Target, the KfrA N-terminal DNA-binding domain-containing protein of Ferrimonas balearica: MDDTLRRALTLLTESGKTATLAQLKARVGAQRYPMPVLIQALQQWKVAPQPLHEEVAPEPQARVAGAPSNAELQQQIDDLRQQVAELRDQLAALKPR

Starting antibody Fv: VH: EVQLVQSGAEVKKPGESLKISCKGSGYTFTDFGIGWVRQMPGKGLEWMGMIRPRNSVTYYSEKFKVQVTISADKSISTAYLQWSSLKASDTAMYYCARDGDMYWVFGGYWGQGTLVTVSS VL: DIVMTQTPLSLSVTPGQPASISCRSSQSLKFSEDDTLLHWYLQKPGQSPQLLIYEVSNRDSGVPDRFSGSGSGTDFTLKISRVEAEDVGVYYCMQDLQFPYTFGQGTKVEIK

Predicted starting complex, target first:
């Protein structure tokens, strides 16, 4: 697995979360991996974790809800949409371009 | 809106080279993989492989790995499918496809297809 | 490779009647309790394929609720509660659990 996936799995594991497909998708959002790559990374991590630490702050790139259930996915989408709407309003008020 | 626009139909002879294209628009091209799917006349869909344009990492079906080359030019938001030496058996419709936005599911968006005809 | 087997390969349906298409995979498509990577596509005559159902049972945006998916593990079903003229075409199941991605052979649905 590449270093981006290793860092994401490290952050999830050290934050006390179970490394699920939904959590990994949320962490790597804008870097859309093929599903088999994410699945293989989770399987490899479960067998032999290899932590990688770096000073990269988590980016707010994970807009896609990878929730385990459809209901959870829809709720995450709705929450993200609300946050985007609020940020758009704040940006428009601050940056008259 | 997301669009995948493919190059036009091709009529070729065996042994000729060919490079067909798939241009993505309406999204950040480097954020999504592009896959290629073959459909032989009257037949079903076959996944050929895909590329991640951000780093040019490719994944091939073993059936197609030595027959075609998948590439991308991220400066013009375009993925390519290329043959160095066409065969009559390469006659087919070729689609490009991208993952869906919210579901991370292959084939959320499809190109219109490129018909490739290879005959003497 | 995961082999995807569809039955029937052809289906002729009276308008307004239900249709059912089966898809069987050679190995489980279940990754977790919440992740089963089986999807359905429709290719209407002369058109590109389009996503219909993702992860067994979730309709893609704009897909009518007469389409439903079900199944588990290796056995999956697509149902159309009332077939309409616009539903004609070839239906494919597909897995993206592992490379290579594989499609079923397709089920041609037509109106009789």
């Amino acid at each position: 697995m590449d270093d981006t996936l290793r860092r994401a799995l490290t952050l999830l594991t050290e934050s006390g979360k179970t490394a699920t497909l939904a959590q990994l998708k949320a962490r790597v959002g804008a870097q859309r991996y093929p599903m088999p790559v994410l699945i293989q990374a989770l399987q490899q991590w479960k067998v032999a974790p290899q932590p990688l630490h770096e000073e990269v702050a988590p980016e707010p790139q994970a807009r896609v809800a990878g929730a385990p259930s459809n209901a959870e996915l829809q709720q995450q989408i709705d929450d993200l949409r609300q946050q985007v709407a609020e940020l758009r309003d704040q940006l428009a008020a601050l940056k008259p371009r | 809106e997301v669009q995948l626009v493919q190059s036009g139909a091709e009529v070729k002879k065996p042994g000729e080279s060919l490079k067909i294209s798939c241009k993505g628009s309406g999204y950040t091209f480097t954020d999504f993989g592009i896959g290629w799917v073959r459909q032989m006349p009257g037949k079903g869909l076959e996944w050929m492989g895909m590329i991640r344009p951000r780093n040019s990492v490719t994944y091939y079906s073993e059936k197609f790995k030595v027959q075609v080359t998948i590439s991308a030019d991220k400066s013009i938001s375009t993925a390519y499918l290329q043959w160095s030496s066409l065969k009559a058996s390469d006659t087919a419709m070729y689609y490009c496809a991208r993952d869906g936005d919210m579901y991370w599911v292959f084939g959320g968006y499809w190109g219109q297809g490129t018909l490739v005809t290879v005959s003497s | 490779d995961i082999v995807m087997t569809q039955t029937p390969l052809s289906l002729s349906v009276t308008p307004g009647q239900p249709a059912s298409i089966s898809c069987r995979s050679s190995q489980s498509l279940k990754f977790s309790e919440d992740d089963t990577l089986l999807h359905w596509y429709l290719q209407k005559p002369g058109q590109s394929p389009q996503l219909l159902i993702y992860e067994v049972s979730n309709r893609d945006s704009g897909v009518p609720d007469r389409f439903s998916g079900s199944g588990s593990g290796t056995d999956f079903t697509l149902k159309i509660s009332r077939v309409e003229a616009e539903d004609v075409g070839v239906y494919y199941c597909m897995q993206d659990l592992q490379f290579p991605y594989t499609f079923g052979q397709g089920t041609k649905v037509e109106i009789k």

The site is a target loop, Gly29 to Pro34, and its flanking helices. In the starting design, the heavy chain surrounds target Arg32 and Pro34, with heavy-chain Trp104 reaching across to target Lys25, Met35 and Leu38. The light chain covers a largely hydrophobic target patch that includes Leu21, Pro36, Ile39 and Leu42.

All structures and binding outcomes here are computed predictions, with no measurements behind them. Numbering runs sequentially along each chain, and the parent is the best design so far.

## Trial 1: heavy-chain 59, light-chain 31 and 101

Heavy-chain tyrosine 59 to tryptophan, with light-chain phenylalanine 31 to valine and tyrosine 101 to phenylalanine, gives a large predicted gain and a new parent. Trp59 keeps target Pro34 and Val37, and Phe101 keeps target Pro36. Val31 retains target Ile39 but loses Leu21, Leu42 and Gln43. The broader tryptophan ring may cover its patch better, but the contacts do not explain so large a gain.

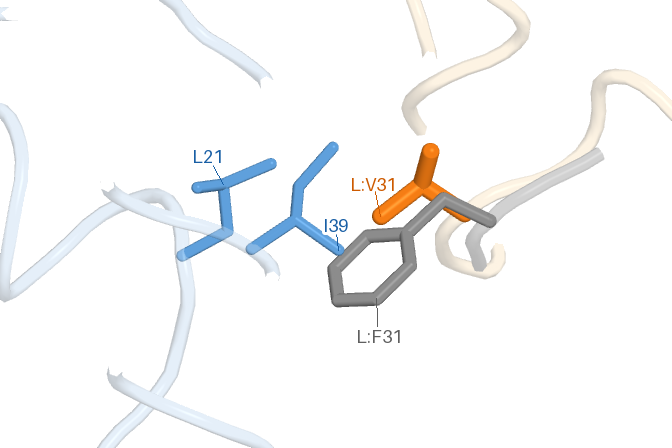
Light-chain phenylalanine 31 to valine, with the old side chain gray, the new one orange, and target Leu21 and Ile39 blue. Here and below, any dashes link polar atoms that lie close in one sampled model; the discussion ignores those that don't recur across predictions.

## Trial 2: heavy-chain 32 and 98

With heavy-chain phenylalanine 32 to asparagine and arginine 98 to glutamate, the modelled interface deteriorates sharply, and no reliable pose emerges. The parent's Phe32 lies against target Arg32, while its Arg98 has no stable target contact. Losing the ring or disturbing the antibody loop through charge reversal could be responsible.

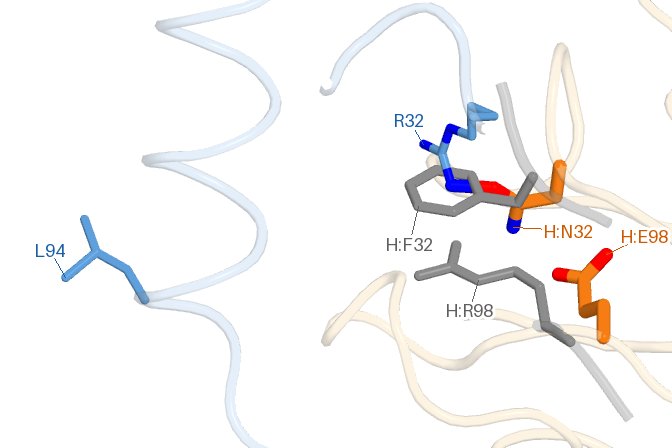
Heavy-chain phenylalanine 32 to asparagine and arginine 98 to glutamate, with target Arg32 and Leu94.

## Trial 3: heavy-chain 33, light-chain 101

Heavy-chain glycine 33 to proline plus light-chain phenylalanine 101 to tyrosine is predicted to be advantageous, and both carry forward. The pose shifts, and Pro33 meets target Arg32, Tyr33 and Pro34 where glycine had no consistent contact, plausibly filling a gap. Either light-chain ring contacts target Pro36.

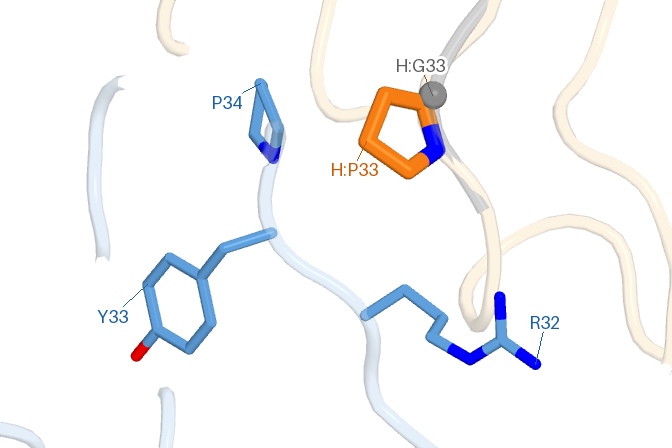
Heavy-chain glycine 33 to proline, with target Arg32, Tyr33 and Pro34.

## Trial 4: heavy-chain 31 and 104, light-chain 31

Heavy-chain aspartate 31 to tyrosine and tryptophan 104 to glycine, with light-chain valine 31 to phenylalanine, bring a large predicted loss. The variant cannot be placed reliably. In the parent, Asp31 hydrogen-bonds to the target Arg32 backbone, Val31 meets target Ile39, and Trp104 spans the loop and both helices. Removing that large ring is the likeliest cause, though it is not isolated.

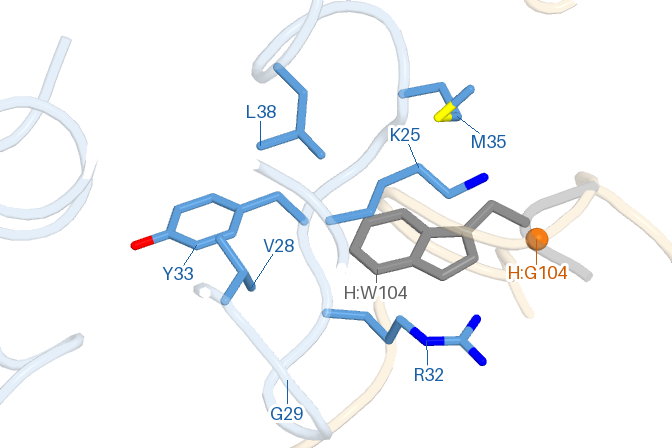
Heavy-chain tryptophan 104 to glycine, with target Lys25, Val28, Arg32, Met35 and Leu38.

## Trial 5: heavy-chain 54 and 102, light-chain 101

Heavy-chain arginine 54 to leucine and methionine 102 to tyrosine, with light-chain tyrosine 101 to isoleucine, are predicted to be tolerated, and the parent stays. Leu54 keeps target Gln31, Tyr102 still grazes target Arg32, and Ile101 only brushes target Pro36. New contacts elsewhere, including a salt bridge from heavy-chain Asp99 to target Arg32, bring no net benefit.

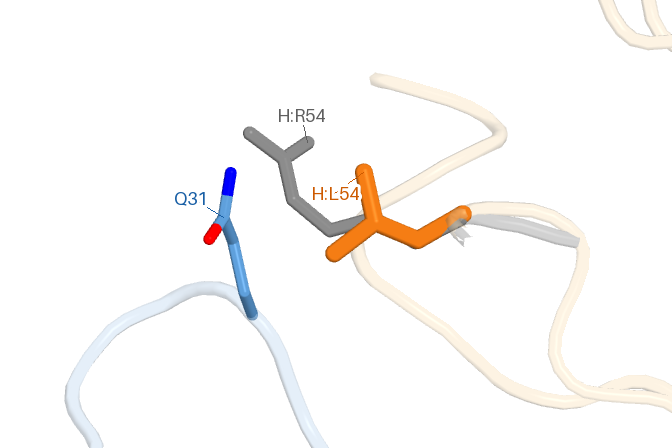
Heavy-chain arginine 54 to leucine, with target Gln31.

## Trial 6: heavy-chain 54, light-chain 101

Heavy-chain arginine 54 to tyrosine and light-chain tyrosine 101 to methionine leave the prediction about level and are not kept. Their respective contacts with target Gln31 and Pro36 persist. With leucine also accepted, heavy-chain position 54 appears not to need a positive charge.

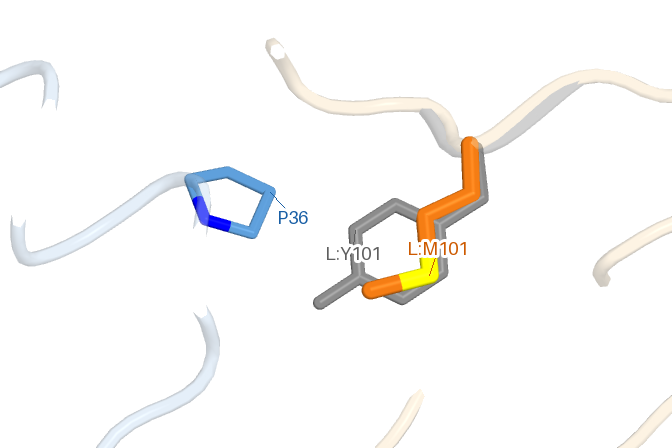
Light-chain tyrosine 101 to methionine, with target Pro36.

## Trial 7: heavy-chain 50 and 55, light-chain 37

Heavy-chain methionine 50 to valine and asparagine 55 to leucine, with light-chain leucine 37 to tryptophan, are predicted to be severely damaging. No dependable pose remains. The parent's Met50 and Leu37 rest on target Pro34 and Met35 respectively, while Asn55 skims target Asp2. Valine may leave a cavity, or tryptophan may crowd the helix.

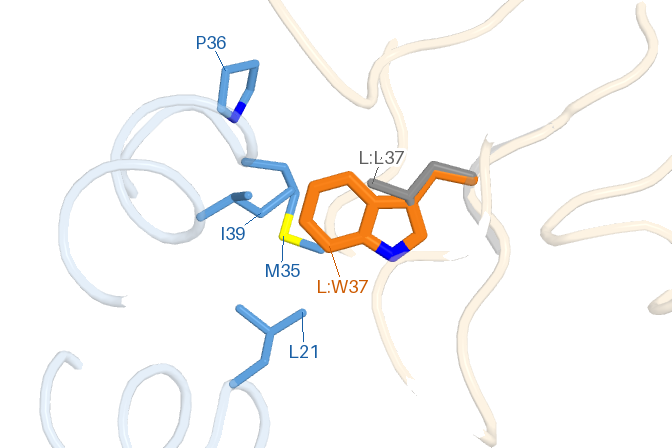
Light-chain leucine 37 to tryptophan, with target Leu21, Met35, Pro36 and Ile39.

## Trial 8: heavy-chain 100 and 104

Heavy-chain glycine 100 to tryptophan and tryptophan 104 to leucine produce a large predicted loss. The pose moves, and position 100 trades its backbone hydrogen bond to target Arg32 for contact with target Arg97, outside the site. Leu104 misses target Val28, Tyr33 and Leu38, suggesting that hydrophobicity without the ring's reach is insufficient.

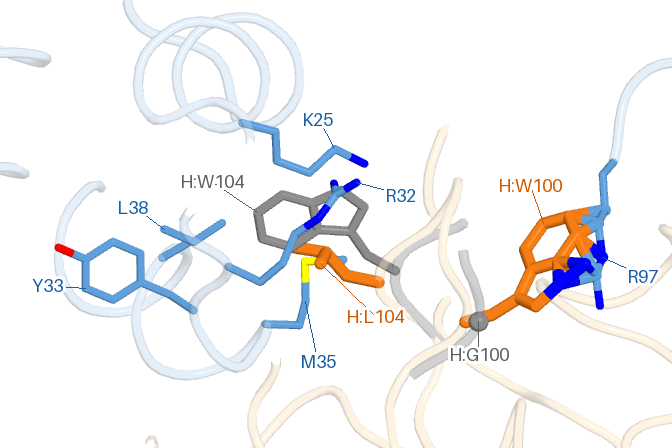
Heavy-chain tryptophan 104 to leucine and glycine 100 to tryptophan, with target Lys25, Arg32, Met35 and Arg97.

## Trial 9: light-chain 35, 96 and 101

After light-chain aspartate 35 to glutamate, aspartate 96 to tyrosine and tyrosine 101 to glutamate, the modelled interface deteriorates. Glu35 adds a salt bridge to target Lys25, and Tyr96 sits more fully against target Pro34 to Pro36, but Glu101 loses target Pro36. A charge beside this nonpolar surface may cost more than the added contacts return.

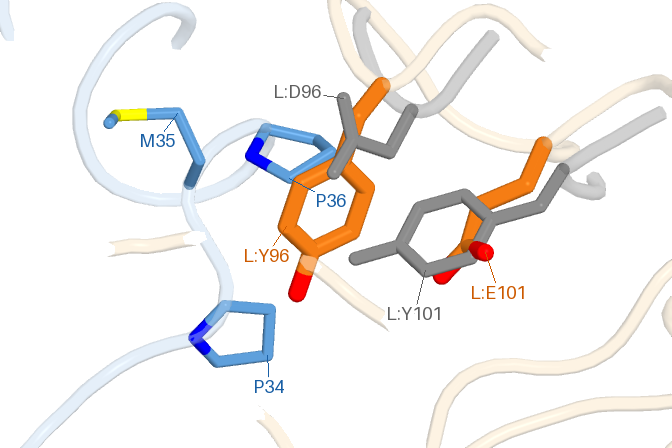
Light-chain aspartate 96 to tyrosine and tyrosine 101 to glutamate, with target Pro34, Met35 and Pro36.

## Trial 10: heavy-chain 52, light-chain 37

Heavy-chain arginine 52 to tyrosine with light-chain leucine 37 to glycine is predicted to be damaging. Tyr52 keeps target Tyr33 but loses the hydrogen bond to the target Arg32 backbone, and Gly37 cannot reach target Met35. Either loss could matter, and a new salt bridge from light-chain Asp35 to target Lys25 does not compensate.

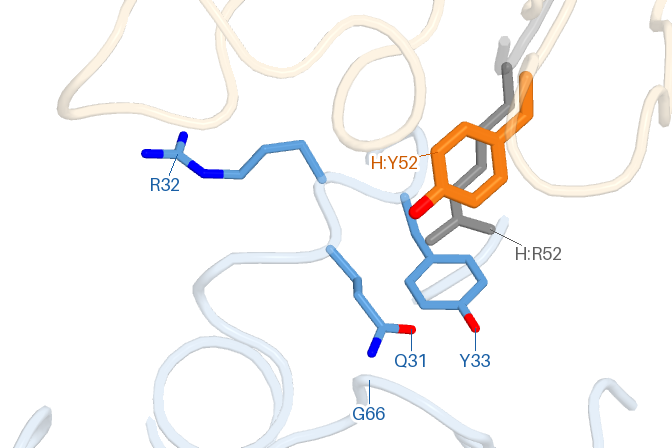
Heavy-chain arginine 52 to tyrosine, with target Gln31, Arg32 and Tyr33.

## Trial 11: heavy-chain 59 and 104

Heavy-chain tryptophan 59 to tyrosine and tryptophan 104 to proline cause a steep predicted loss. Tyr59 still covers target Pro34 and Val37, whereas Pro104 retains only target Met35. The contacts point to position 104, where proline may also distort the loop.

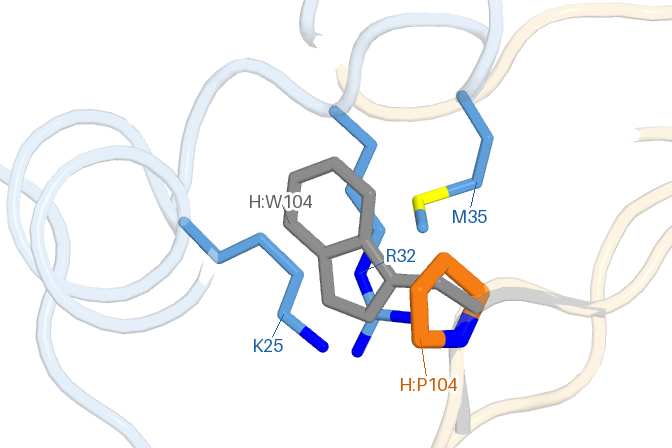
Heavy-chain tryptophan 104 to proline, with target Lys25, Arg32 and Met35.

## Trial 12: heavy-chain 31, 33 and 99

With heavy-chain aspartate 31 to glutamine, proline 33 to isoleucine and aspartate 99 to tryptophan, the modelled interface deteriorates. Gln31 loses target Ala30, Ile33 keeps only target Pro34, and Trp99 takes over proline's former contacts. Heavy-chain Gly100 and Asp101 lose their backbone hydrogen bonds to target Arg32, perhaps because the added bulk displaces them.

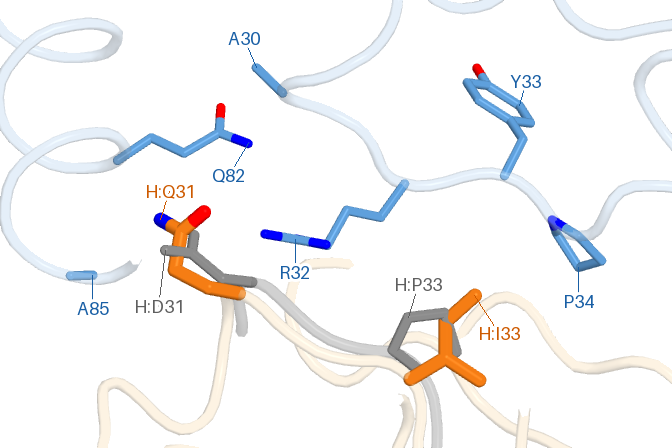
Heavy-chain proline 33 to isoleucine and aspartate 31 to glutamine, with target Ala30, Arg32, Tyr33 and Pro34.

## Trial 13: heavy-chain 103, light-chain 31

Heavy-chain tyrosine 103 to asparagine and light-chain valine 31 to phenylalanine yield a predicted gain, and this variant becomes the parent. The Asn103 backbone hydrogen-bonds to target Arg32, which tyrosine only grazed. Phe31 extends beyond target Ile39 to Leu21, Leu42 and Gln43. Both polar anchoring and wider hydrophobic cover may contribute.

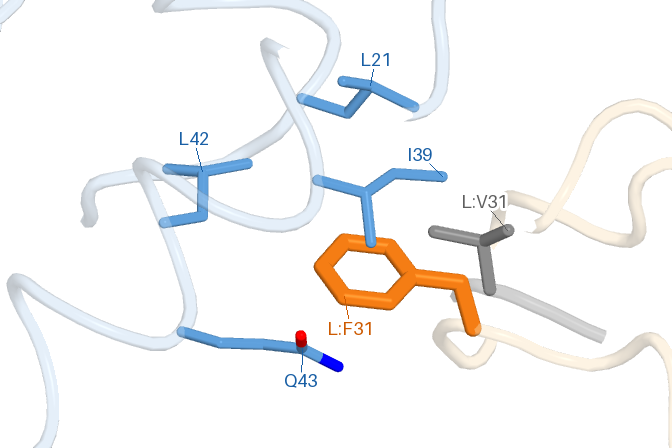
Light-chain valine 31 to phenylalanine, with target Leu21, Ile39, Leu42 and Gln43.

## Trial 14: heavy-chain 99, light-chain 97

Heavy-chain aspartate 99 to isoleucine and light-chain leucine 97 to tryptophan are predicted to be tolerated, without replacing the parent. Position 99 remains in marginal contact, and Trp97 exchanges leucine's fit against target Ile39 for glancing contacts with target Pro36, Ile39 and Gln43. The bond from heavy-chain Gly100 to target Arg32 disappears at no evident cost.

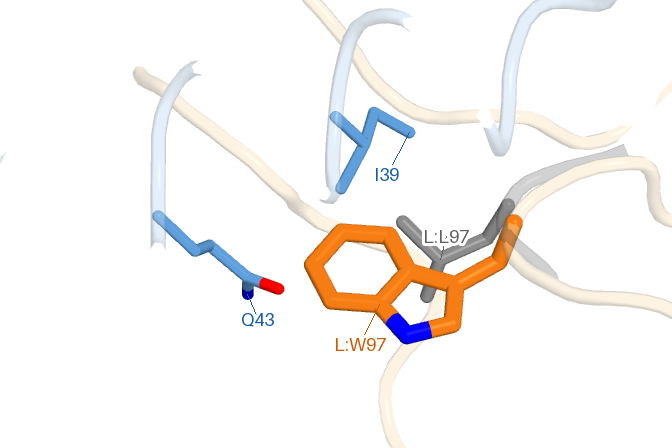
Light-chain leucine 97 to tryptophan, with target Ile39 and Gln43.

## Trial 15: heavy-chain 59 and 104

With heavy-chain tryptophan 59 to tyrosine and tryptophan 104 to glycine, the modelled interface deteriorates greatly. Tyr59 again holds its contacts, but Gly104 loses target Lys25, Val28, Arg32 and Leu38 and scarcely reaches Met35. The space vacated at position 104 is the probable cause.

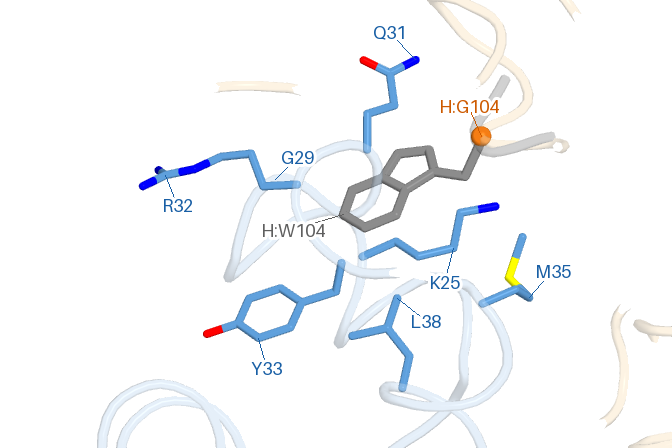
Heavy-chain tryptophan 104 to glycine, with target Lys25, Arg32, Met35 and Leu38.

## Trial 16: light-chain 55 and 96

Light-chain glutamate 55 to alanine and aspartate 96 to glutamate make little predicted difference, so the parent stands. Ala55 gives up only a faint contact with target Lys25, and Glu96 preserves both the charge and the contact with target Met35.

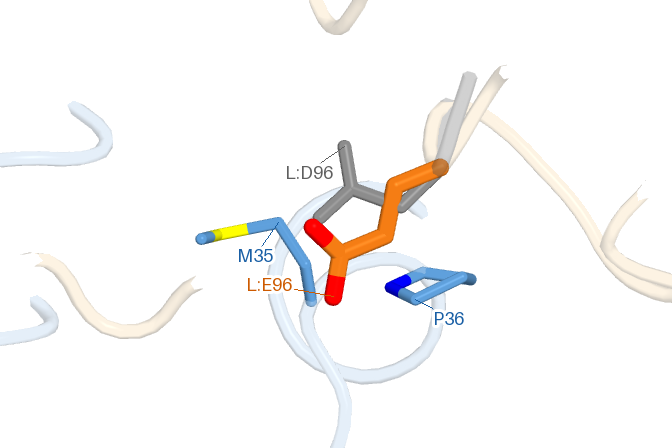
Light-chain aspartate 96 to glutamate, with target Met35 and Pro36.

## The resulting design

The best design overall comes from trial 13: VH: EVQLVQSGAEVKKPGESLKISCKGSGYTFTDFPIGWVRQMPGKGLEWMGMIRPRNSVTWYSEKFKVQVTISADKSISTAYLQWSSLKASDTAMYYCARDGDMNWVFGGYWGQGTLVTVSS VL: DIVMTQTPLSLSVTPGQPASISCRSSQSLKFSEDDTLLHWYLQKPGQSPQLLIYEVSNRDSGVPDRFSGSGSGTDFTLKISRVEAEDVGVYYCMQDLQFPYTFGQGTKVEIK

It shows a large predicted gain over the start, with a confidently modelled interface. It carries heavy-chain glycine 33 to proline, tyrosine 59 to tryptophan and tyrosine 103 to asparagine, while the light chain is back at its starting sequence.

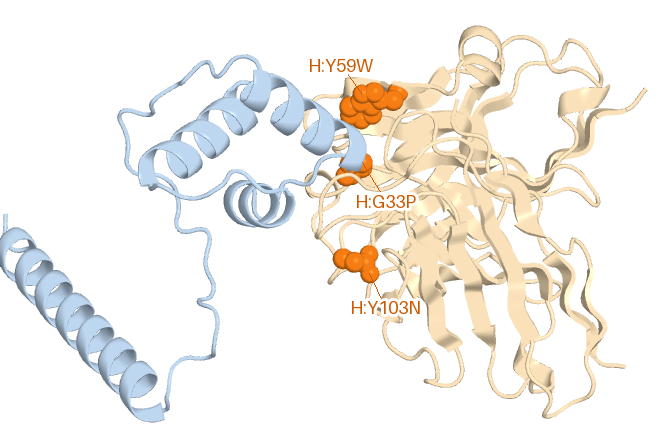
The final complex, with the target pale blue, the binder pale orange and side chains that differ from the start as orange spheres.

## What the target wants

No mutation is tested alone, so these preferences are inferences. The predictions most consistently favor tryptophan at heavy-chain 104, bridging the target's loop and helices. Every variant with glycine, leucine or proline there fares far worse.

Around target Arg32 to Pro34, they favor a compact heavy-chain Pro33, nonpolar cover from heavy-chain Phe32, Met50 and Trp59, and hydrogen bonds from heavy-chain Arg52 and the heavy-chain backbone at 31, 100, 101 and 103. Over the helical patch, they favor light-chain Phe31 and Leu37, plus a largely nonpolar residue at light-chain 101. Heavy-chain 54 and light-chain 55 appear permissive.

The predictions argue against charge at light-chain 101, glycine or tryptophan at light-chain 37, charge reversal at heavy-chain 98, and tryptophan at heavy-chain 99 or 100. They favor preserving the close fit around the target loop over adding salt bridges at its edge.